# Shaping a minibinder against a polyketide cyclase

The target is a polyketide cyclase from Ktedonobacteria, possibly a single domain of the full protein.

Target sequence: MTDYESSLKIQALPDQVEQFISQVDNLPKYLPTTKSAMPQQGEHVRVEGSAHGHSYDSDGYFRVDKSRHRMEWGSNGEEKYSGWLQVTPLDAGKASEVVVHLTFDPSSNLRKEFNEPTDSKDKTIQEDLDKALLSIKNICEGKGGKVESKSAK

The site lies mostly on β-strands, where nonpolar Trp84, Pro89, Leu90 and Val99 sit among charged and polar residues, with a helical segment contributing Ser67 and Arg68. A 69-residue minibinder meets this surface with two helices.

Starting design: MKKEEKRKMLEQKFNMMMIYFAYQIEGLEEIKEKSDNKEFFSKAIKEAKSKRSKMVRFFDSLFKLVDEQ

Here is the predicted structure of the unmutated complex.
């Protein structure tokens, strides 16, 4: 399994940040590789998008753990990945840290489809996590919008 | 202890741990900015973030054990 992580300080209240990132309809607003996310039954969501030049349309899950201020997602399809976003109060609750974590299953066909060296793929995934955090920051601070992935063009 | 009480205690410990790491990392970043030895503090920040991730995985396993009781 391969893990990726990024974190960023956001000058917005933790509850405001958590409320924004925990809505399924908001996923396309900050995830660079996601074009649409549609709630299904229970924790199921249908996610459409493109990553690194490859389109995908998959069944997944989106779960909110309010007690830990955490949003979890993952694939139920062929590409085995999972992730979480964690919101933590800073500056006596006047600011937030947001941590994003992503785990890929090594048996995923995604590596084969990219046909790329591991170091190049790692850099691209890390950049997409950084862009997701910047998108959340821009939106929650009212200073802009989504930061797009280069490969999502 | 009842399942709900165990979970609540675990939630409190988890949230305290996340706050601890957030402040520790922020403090190291502030020191690094003013330091002549930025590489030393960059390494310390990376190690703190790695330890945070390991602790989160450890807590996830504990939550699973509690939820499965």
């Amino acid at each position: 399994m391969t893990d990726y992580e990024s974190s960023l300080k956001i000058q917005a209240l933790p509850d405001q940040v958590e409320q924004f990132i925990s809505q399924v309809d908001n996923l396309p607003k900050y995830l660079p590789t996601t074009k649409s996310a549609m709630p299904q039954q229970g924790e199921h969501v249908r996610v459409e998008g493109s990553a690194h030049g490859h389109s995908y349309d998959s069944d997944g899950y989106f779960r909110v753990d309010k007690s830990r201020h955490r949003m979890e997602w993952g694939s139920n399809g062929e590409e085995k990945y999972s992730g979480w976003l964690q919101v933590t109060p800073l500056d006596a609750g006047k600011a937030s840290e947001v941590v994003v974590h992503l785990t890929f299953d090594p048996s995923s066909n995604l590596r084969k489809e990219f046909n790329e060296p591991t170091d190049s793929k790692d850099k691209t995934i890390q950049e997409d996590l950084d862009k997701a955090l910047l998108s959340i920051k821009n939106i929650c601070e009212g200073k802009g919008g989504k930061v797009e992935s280069k490969s999502a063009k | 202890m009842k399942k709900e009480e165990k979970r609540k205690m675990l939630e409190q410990k988890f949230n305290m741990m996340m706050i601890y790491f957030a402040y520790q990392i922020e403090g190291l970043e502030e020191i690094k900015e003013k330091s002549d030895n930025k590489e030393f503090f960059s390494k310390a920040i990376k190690e703190a973030k790695s330890k945070r991730s390991k602790m989160v995985r450890f807590f996830d396993s504990l939550f699973k054990l509690v939820d499965e009781q």

Nothing here is measured in an assay; all structures and effects on binding are model predictions. Each step makes one substitution in the binder and is compared with the best design so far. Only improvements are carried forward.

## Step 1: E11D

Binder Glu11, in helix 1, rests against target Ser67 and hydrogen-bonds to it. How does E11D compare with the starting design in predicted affinity?

Result: It is predicted to outperform the starting design and is kept. Asp11 retains the hydrogen bond, while binder Ala22 gains contact with target Thr88 and Leu90. The shorter side chain may let the helix settle closer.

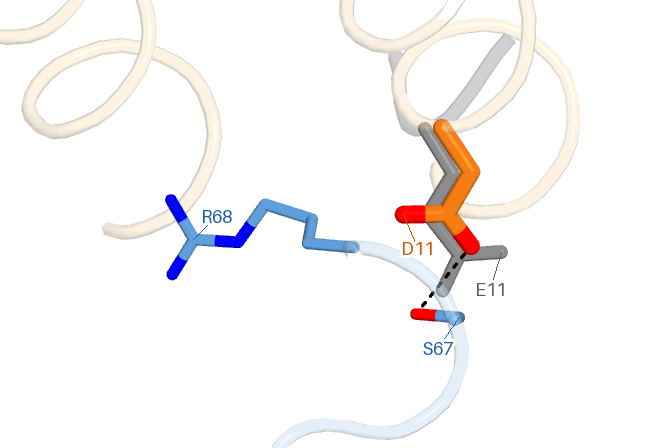
E11D beside target Ser67 and Arg68, with the old side chain gray, the new one orange and target residues blue. Here and below, any dashes link polar atoms that lie close in one sampled model; the text counts only contacts that most of the models share.

## Step 2: M18T

Binder Met18, in helix 1, lies against target Gln86. Does M18T gain or lose predicted affinity?

Result: It loses affinity in the model, so Met18 stays. Thr18 only grazes target Gln86 and Thr88, and binder Ala22 loses contact with target Leu90. Threonine is probably too short to span the gap.

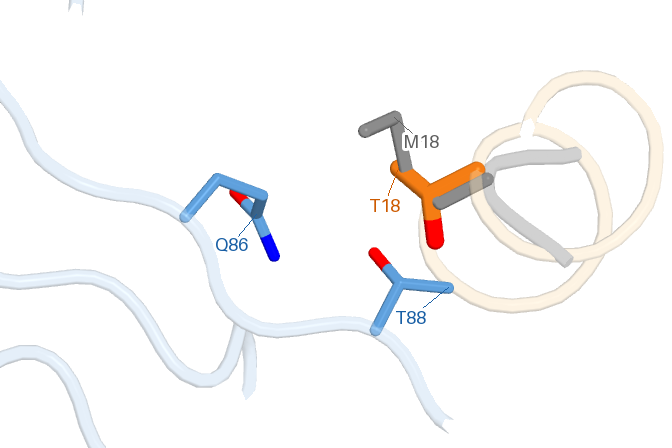
M18T with target Gln86 and Thr88.

## Step 3: N15E

Binder Asn15, in helix 1, hydrogen-bonds to the backbone of target Ser67. What is the verdict on N15E?

Result: Unfavourable, with much weaker predicted binding. The model cannot place the variant reliably. Asparagine's amide can donate a hydrogen bond to a backbone carbonyl, whereas glutamate's carboxylate cannot, which may explain the loss.

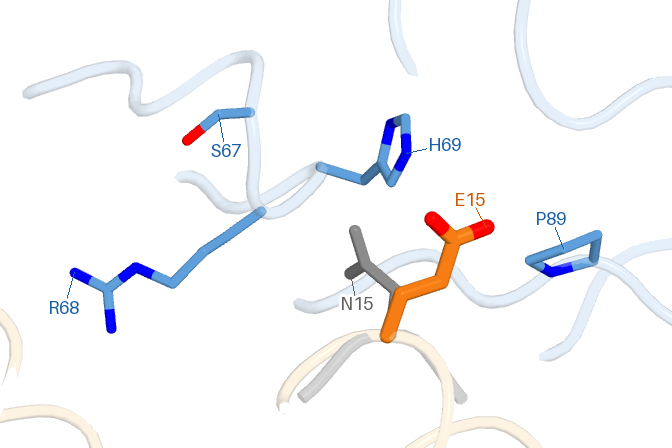
N15E with target Ser67, Arg68, His69 and Pro89.

## Step 4: R52D

Binder Arg52, in helix 2, forms salt bridges with target Glu5 and Glu97 and leans on Val99. Would R52D be expected to bind better or worse?

Result: Far worse, by prediction, and its binding arrangement is uncertain. A short acid facing two glutamates probably turns attraction into repulsion.

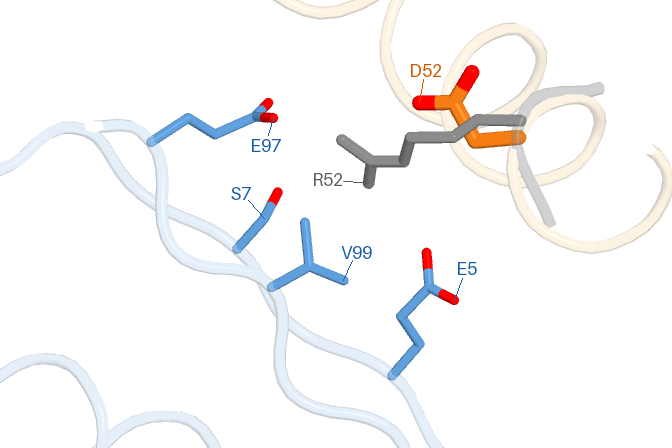
R52D laid onto the earlier design's pose, with target Glu5, Ser7, Glu97 and Val99.

## Step 5: E26D

Binder Glu26, in helix 1, touches target Lys9 and Leu90, forming a salt bridge with the lysine. How does E26D compare with the best design so far?

Result: It is predicted to outperform that design by a wide margin and is kept. Asp26 preserves these contacts despite lying near the like charge of target Asp91, and binder Tyr23 regains a hydrogen bond to the Asp91 backbone. A shorter acid may fit more snugly beside this loop.

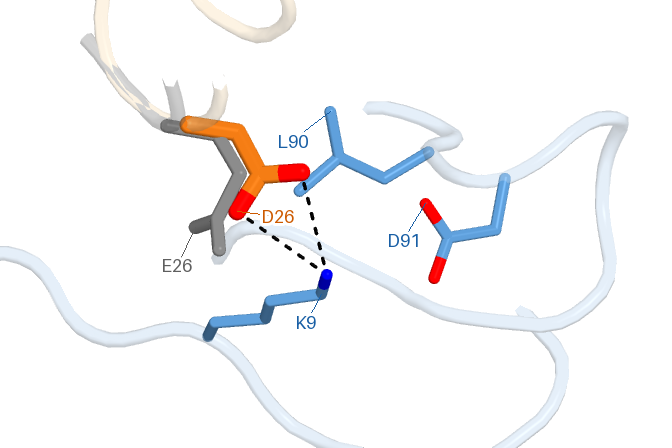
E26D with target Lys9, Leu90 and Asp91.

## Step 6: M18R

Binder Met18 still rests on target Gln86. Does M18R gain or lose predicted affinity?

Result: Neither; computed affinity is about the same, so Met18 stays. Arg18 touches target His69, Gln86 and Thr88 and hydrogen-bonds to Thr88 and the Val87 backbone. The cost of stripping water from its charge may offset these additions. Taken with M18T, this suggests that reach is what matters here.

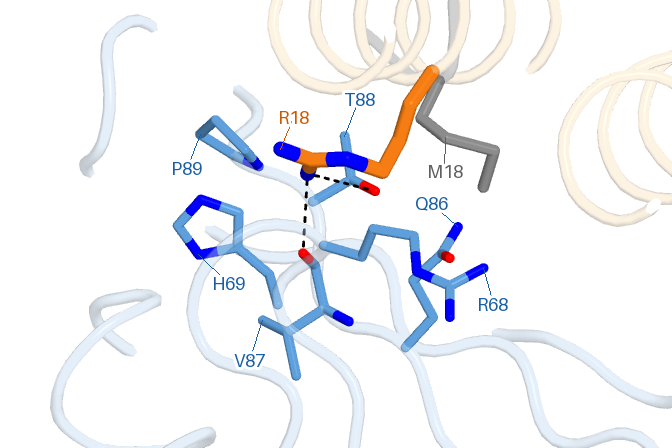
M18R with target His69, Gln86, Val87 and Thr88.

## Step 7: I19V

Binder Ile19, in helix 1, sits against target Thr88 and Pro89. What is the verdict on I19V?

Result: Neutral. Predicted binding is essentially unchanged, and Ile19 stays. Val19 keeps both contacts, so isoleucine's extra carbon appears dispensable.

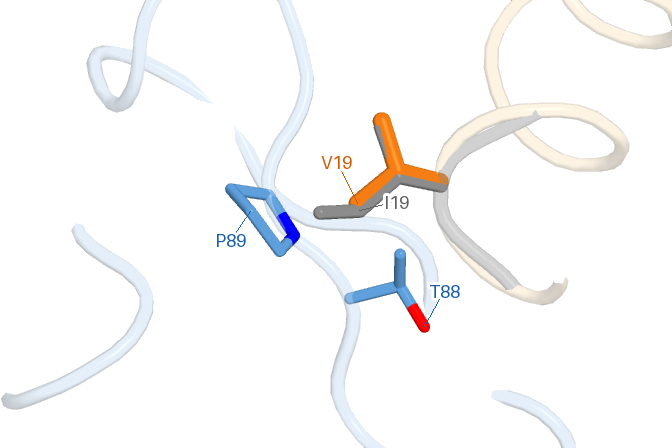
I19V with target Thr88 and Pro89.

## Step 8: R52Y

Binder Arg52 pairs with target Glu5 and Glu97 and touches Val99. Would R52Y be expected to bind better or worse?

Result: Far worse, the model predicts. The binder shifts, and Tyr52 hydrogen-bonds to target Gln86 and Thr88. Binder Asn15 and Met18 gain contacts, but Phe14 leaves target Gln86, and binder Ile19 loses both its partners. As with R52D, losing the positive charge is the likely cause.

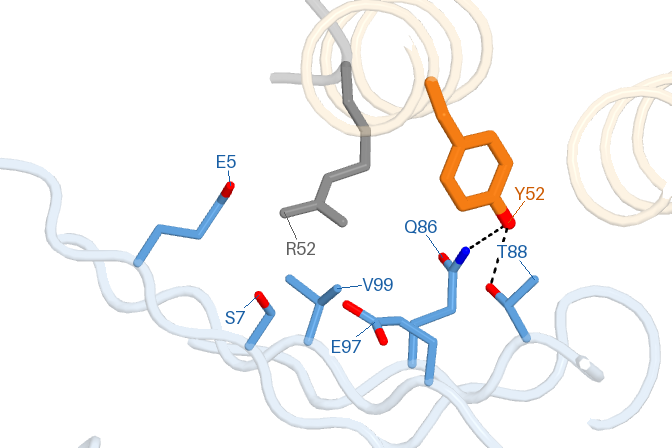
R52Y with target Glu5, Gln86, Thr88, Glu97 and Val99.

## Step 9: F14M

Binder Phe14, in helix 1, presses against target Arg68 and Gln86. How does F14M compare with the best design so far?

Result: It falls far short in predicted affinity, with no dependable placement on the target. A flat, rigid ring may offer those side chains a surface that flexible methionine cannot.

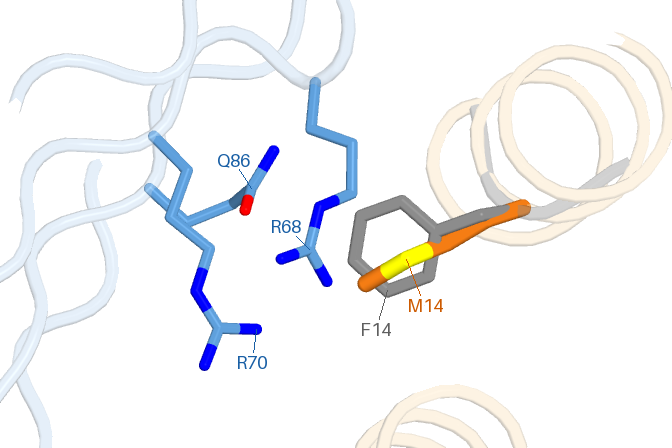
F14M laid onto the earlier design's pose, with target Arg68, Arg70 and Gln86.

## Step 10: A22I

Binder Ala22, in helix 1, nestles among target Thr88, Leu90 and Glu97. Does A22I gain or lose predicted affinity?

Result: It loses a great deal in the model, which leaves its contacts unresolved. Branched isoleucine is probably too bulky for so close an approach.

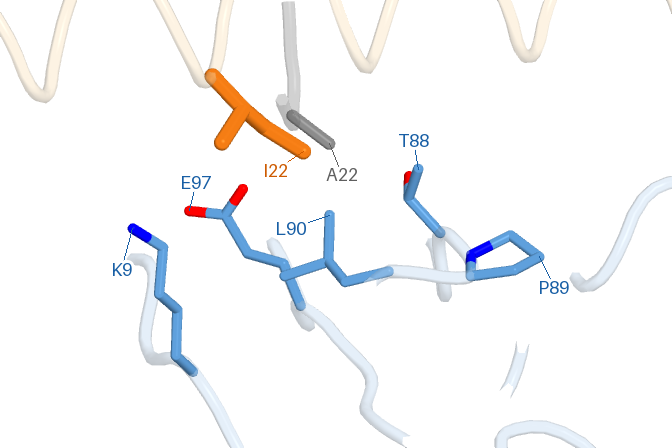
A22I with target Lys9, Thr88, Pro89, Leu90 and Glu97.

## Step 11: R57Y

Binder Arg57, in helix 2, has no consistent partner on the target. What is the verdict on R57Y?

Result: Neutral, with predicted binding about level, so Arg57 stays. Tyr57 hydrogen-bonds to target Asp3 and His101, but these peripheral bonds may merely replace bonds to water.

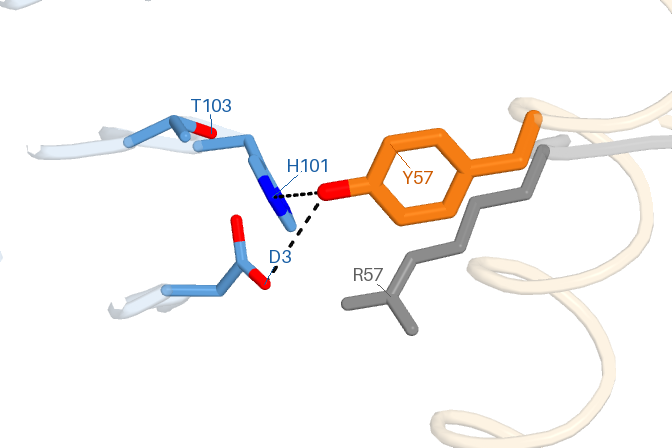
R57Y with target Asp3, His101 and Thr103.

## Step 12: Y23E

Binder Tyr23, in helix 1, lies on target Leu90 and hydrogen-bonds to the backbone of Asp91 and Ala92. Would Y23E be expected to bind better or worse?

Result: Better, by prediction, and it is kept. Glu23 loses both hydrogen bonds and only brushes target Leu90, so the contacts do not explain the gain.

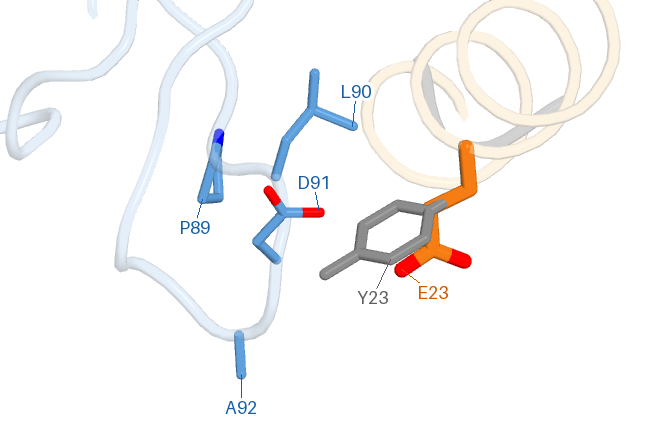
Y23E with target Pro89, Leu90, Asp91 and Ala92.

## Step 13: D26E

Binder Asp26 forms a salt bridge with target Lys9, touches Leu90 and lies near Asp91. With binder Glu23 now in place, how does D26E compare with the best design so far?

Result: It falls short in predicted affinity, so Asp26 stays. Glu26 has the same partners, leaving no explanation in the contacts, but the preference for the shorter acid agrees with step 5.

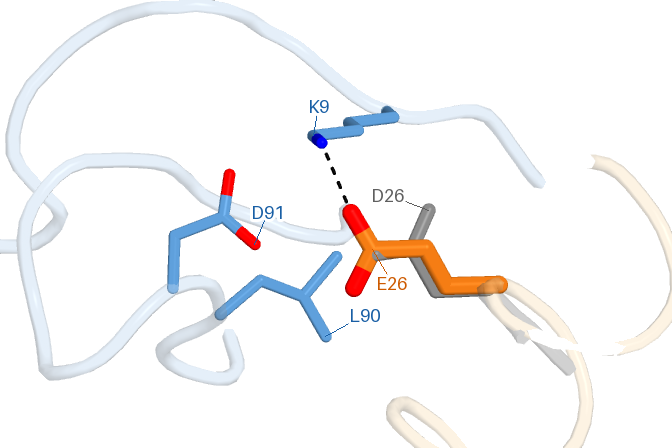
D26E with target Lys9, Leu90 and Asp91.

## Step 14: K2S

Binder Lys2, in a loop at the start of the chain, makes no lasting target contact. Does K2S gain or lose predicted affinity?

Result: Neither; modelled affinity hardly moves, and Lys2 stays. Ser2 also lacks a regular partner, probably lying too far away to matter.

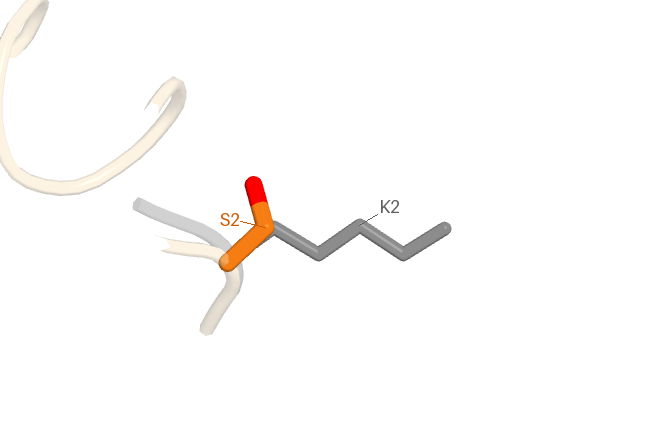
K2S, with no target residue near enough to draw.

## Step 15: M9A

Binder Met9, in helix 1, does not consistently touch the target. What is the verdict on M9A?

Result: Neutral. Expected binding is about the same, and Met9 stays. Ala9 is likewise unengaged, suggesting that this position lies off the binding face.

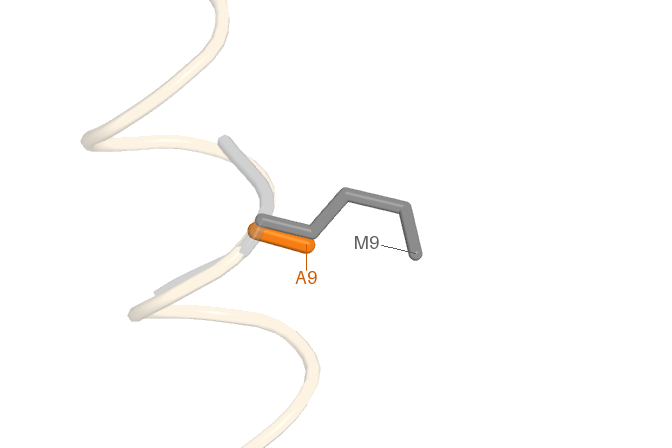
M9A, with no target residue near enough to draw.

## Step 16: R7Y

Binder Arg7, in helix 1, forms a salt bridge with target Asp65, close to the positive charge of target Arg68. Would R7Y be expected to bind better or worse?

Result: Far worse in the prediction, which yields no trustworthy bound structure. The salt bridge that tyrosine cannot make probably outweighs any repulsion between the arginines.

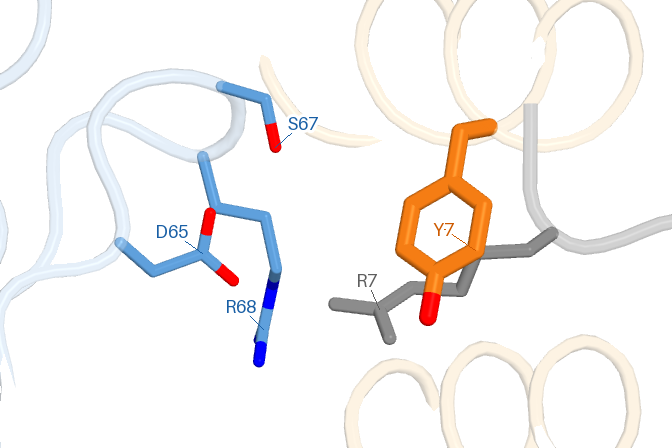
R7Y with target Asp65, Ser67 and Arg68.

## Step 17: S53N

Binder Ser53, in helix 2, hydrogen-bonds to target Glu5. How does S53N compare with the best design so far?

Result: Its computed affinity falls far short, and its position on the target is unclear. Asparagine can also form hydrogen bonds, but may be too large where Ser53 and neighbouring Arg52 converge on the same target glutamate.

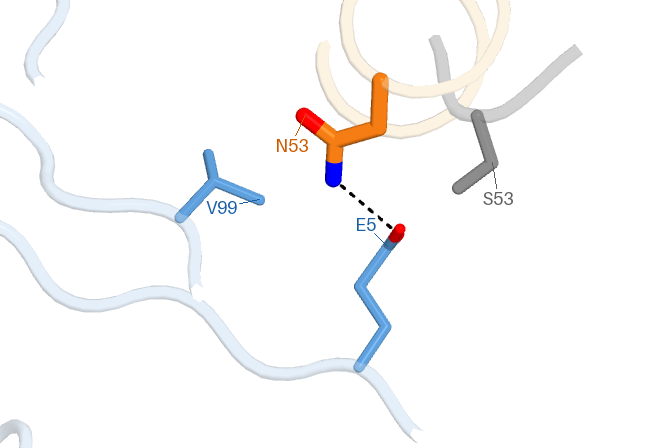
S53N with target Glu5 and Val99.

## Step 18: D11A

Binder Asp11 now both touches and hydrogen-bonds to target Ser67. Does D11A gain or lose predicted affinity?

Result: It is predicted to lose heavily, and the model settles on no clear arrangement, so Asp11 stays. Glutamate and aspartate can both accept a hydrogen bond from serine; alanine's methyl group cannot, which likely removes an anchor.

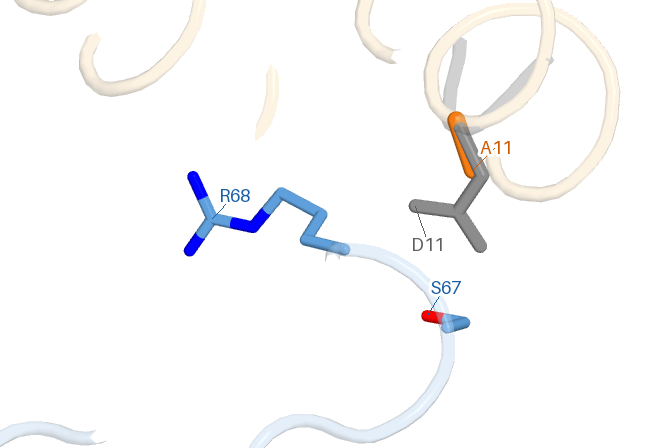
D11A laid onto the earlier design's pose, with target Ser67 and Arg68.

## The final design

The best design overall carries E11D, Y23E and E26D and is predicted to bind far better than the start, with a confidently modelled interface.

Final sequence: MKKEEKRKMLDQKFNMMMIYFAEQIDGLEEIKEKSDNKEFFSKAIKEAKSKRSKMVRFFDSLFKLVDEQ

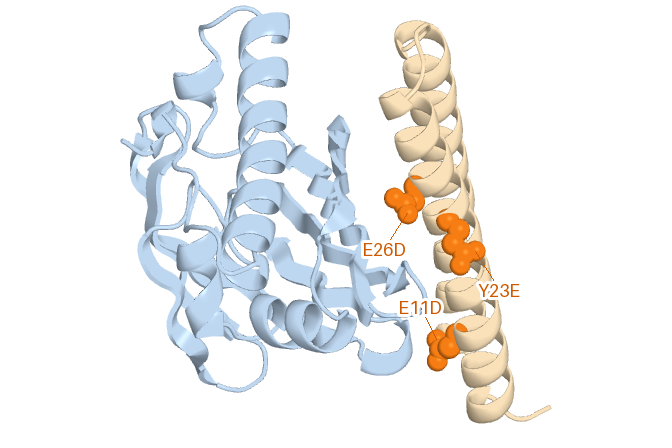
The final complex, with the target pale blue, the binder pale orange and the side chains from E11D, Y23E and E26D as orange spheres.

## What this target wants from a binder

The predictions favour complementary charges: binder Arg7 against target Asp65, binder Arg52 against target Glu5 and Glu97, and binder Asp26 against target Lys9. They also favour compact hydrogen-bonding side chains, with binder Asp11 and Asn15 at target Ser67 and binder Ser53 at target Glu5. Aspartate fares better than glutamate at both 11 and 26.

For packing along helix 1, the model favours an aromatic ring at 14, a long side chain at 18, isoleucine or valine at 19 and a small residue at 22. It prefers glutamate to tyrosine at 23, for unclear reasons. On helix 2, Val56 meets target Trp84, binder Asp60 pairs with target Arg68 and Arg70, and binder Phe63 rests on target Arg68, though no step tests these positions.

The predictions argue against removing the charge at 7 or 52, adding bulk at 22 or 53, placing an acid at 15 or giving up the hydrogen bond at 11. Extra contacts alone, as at 18 and 57, bring no predicted gain.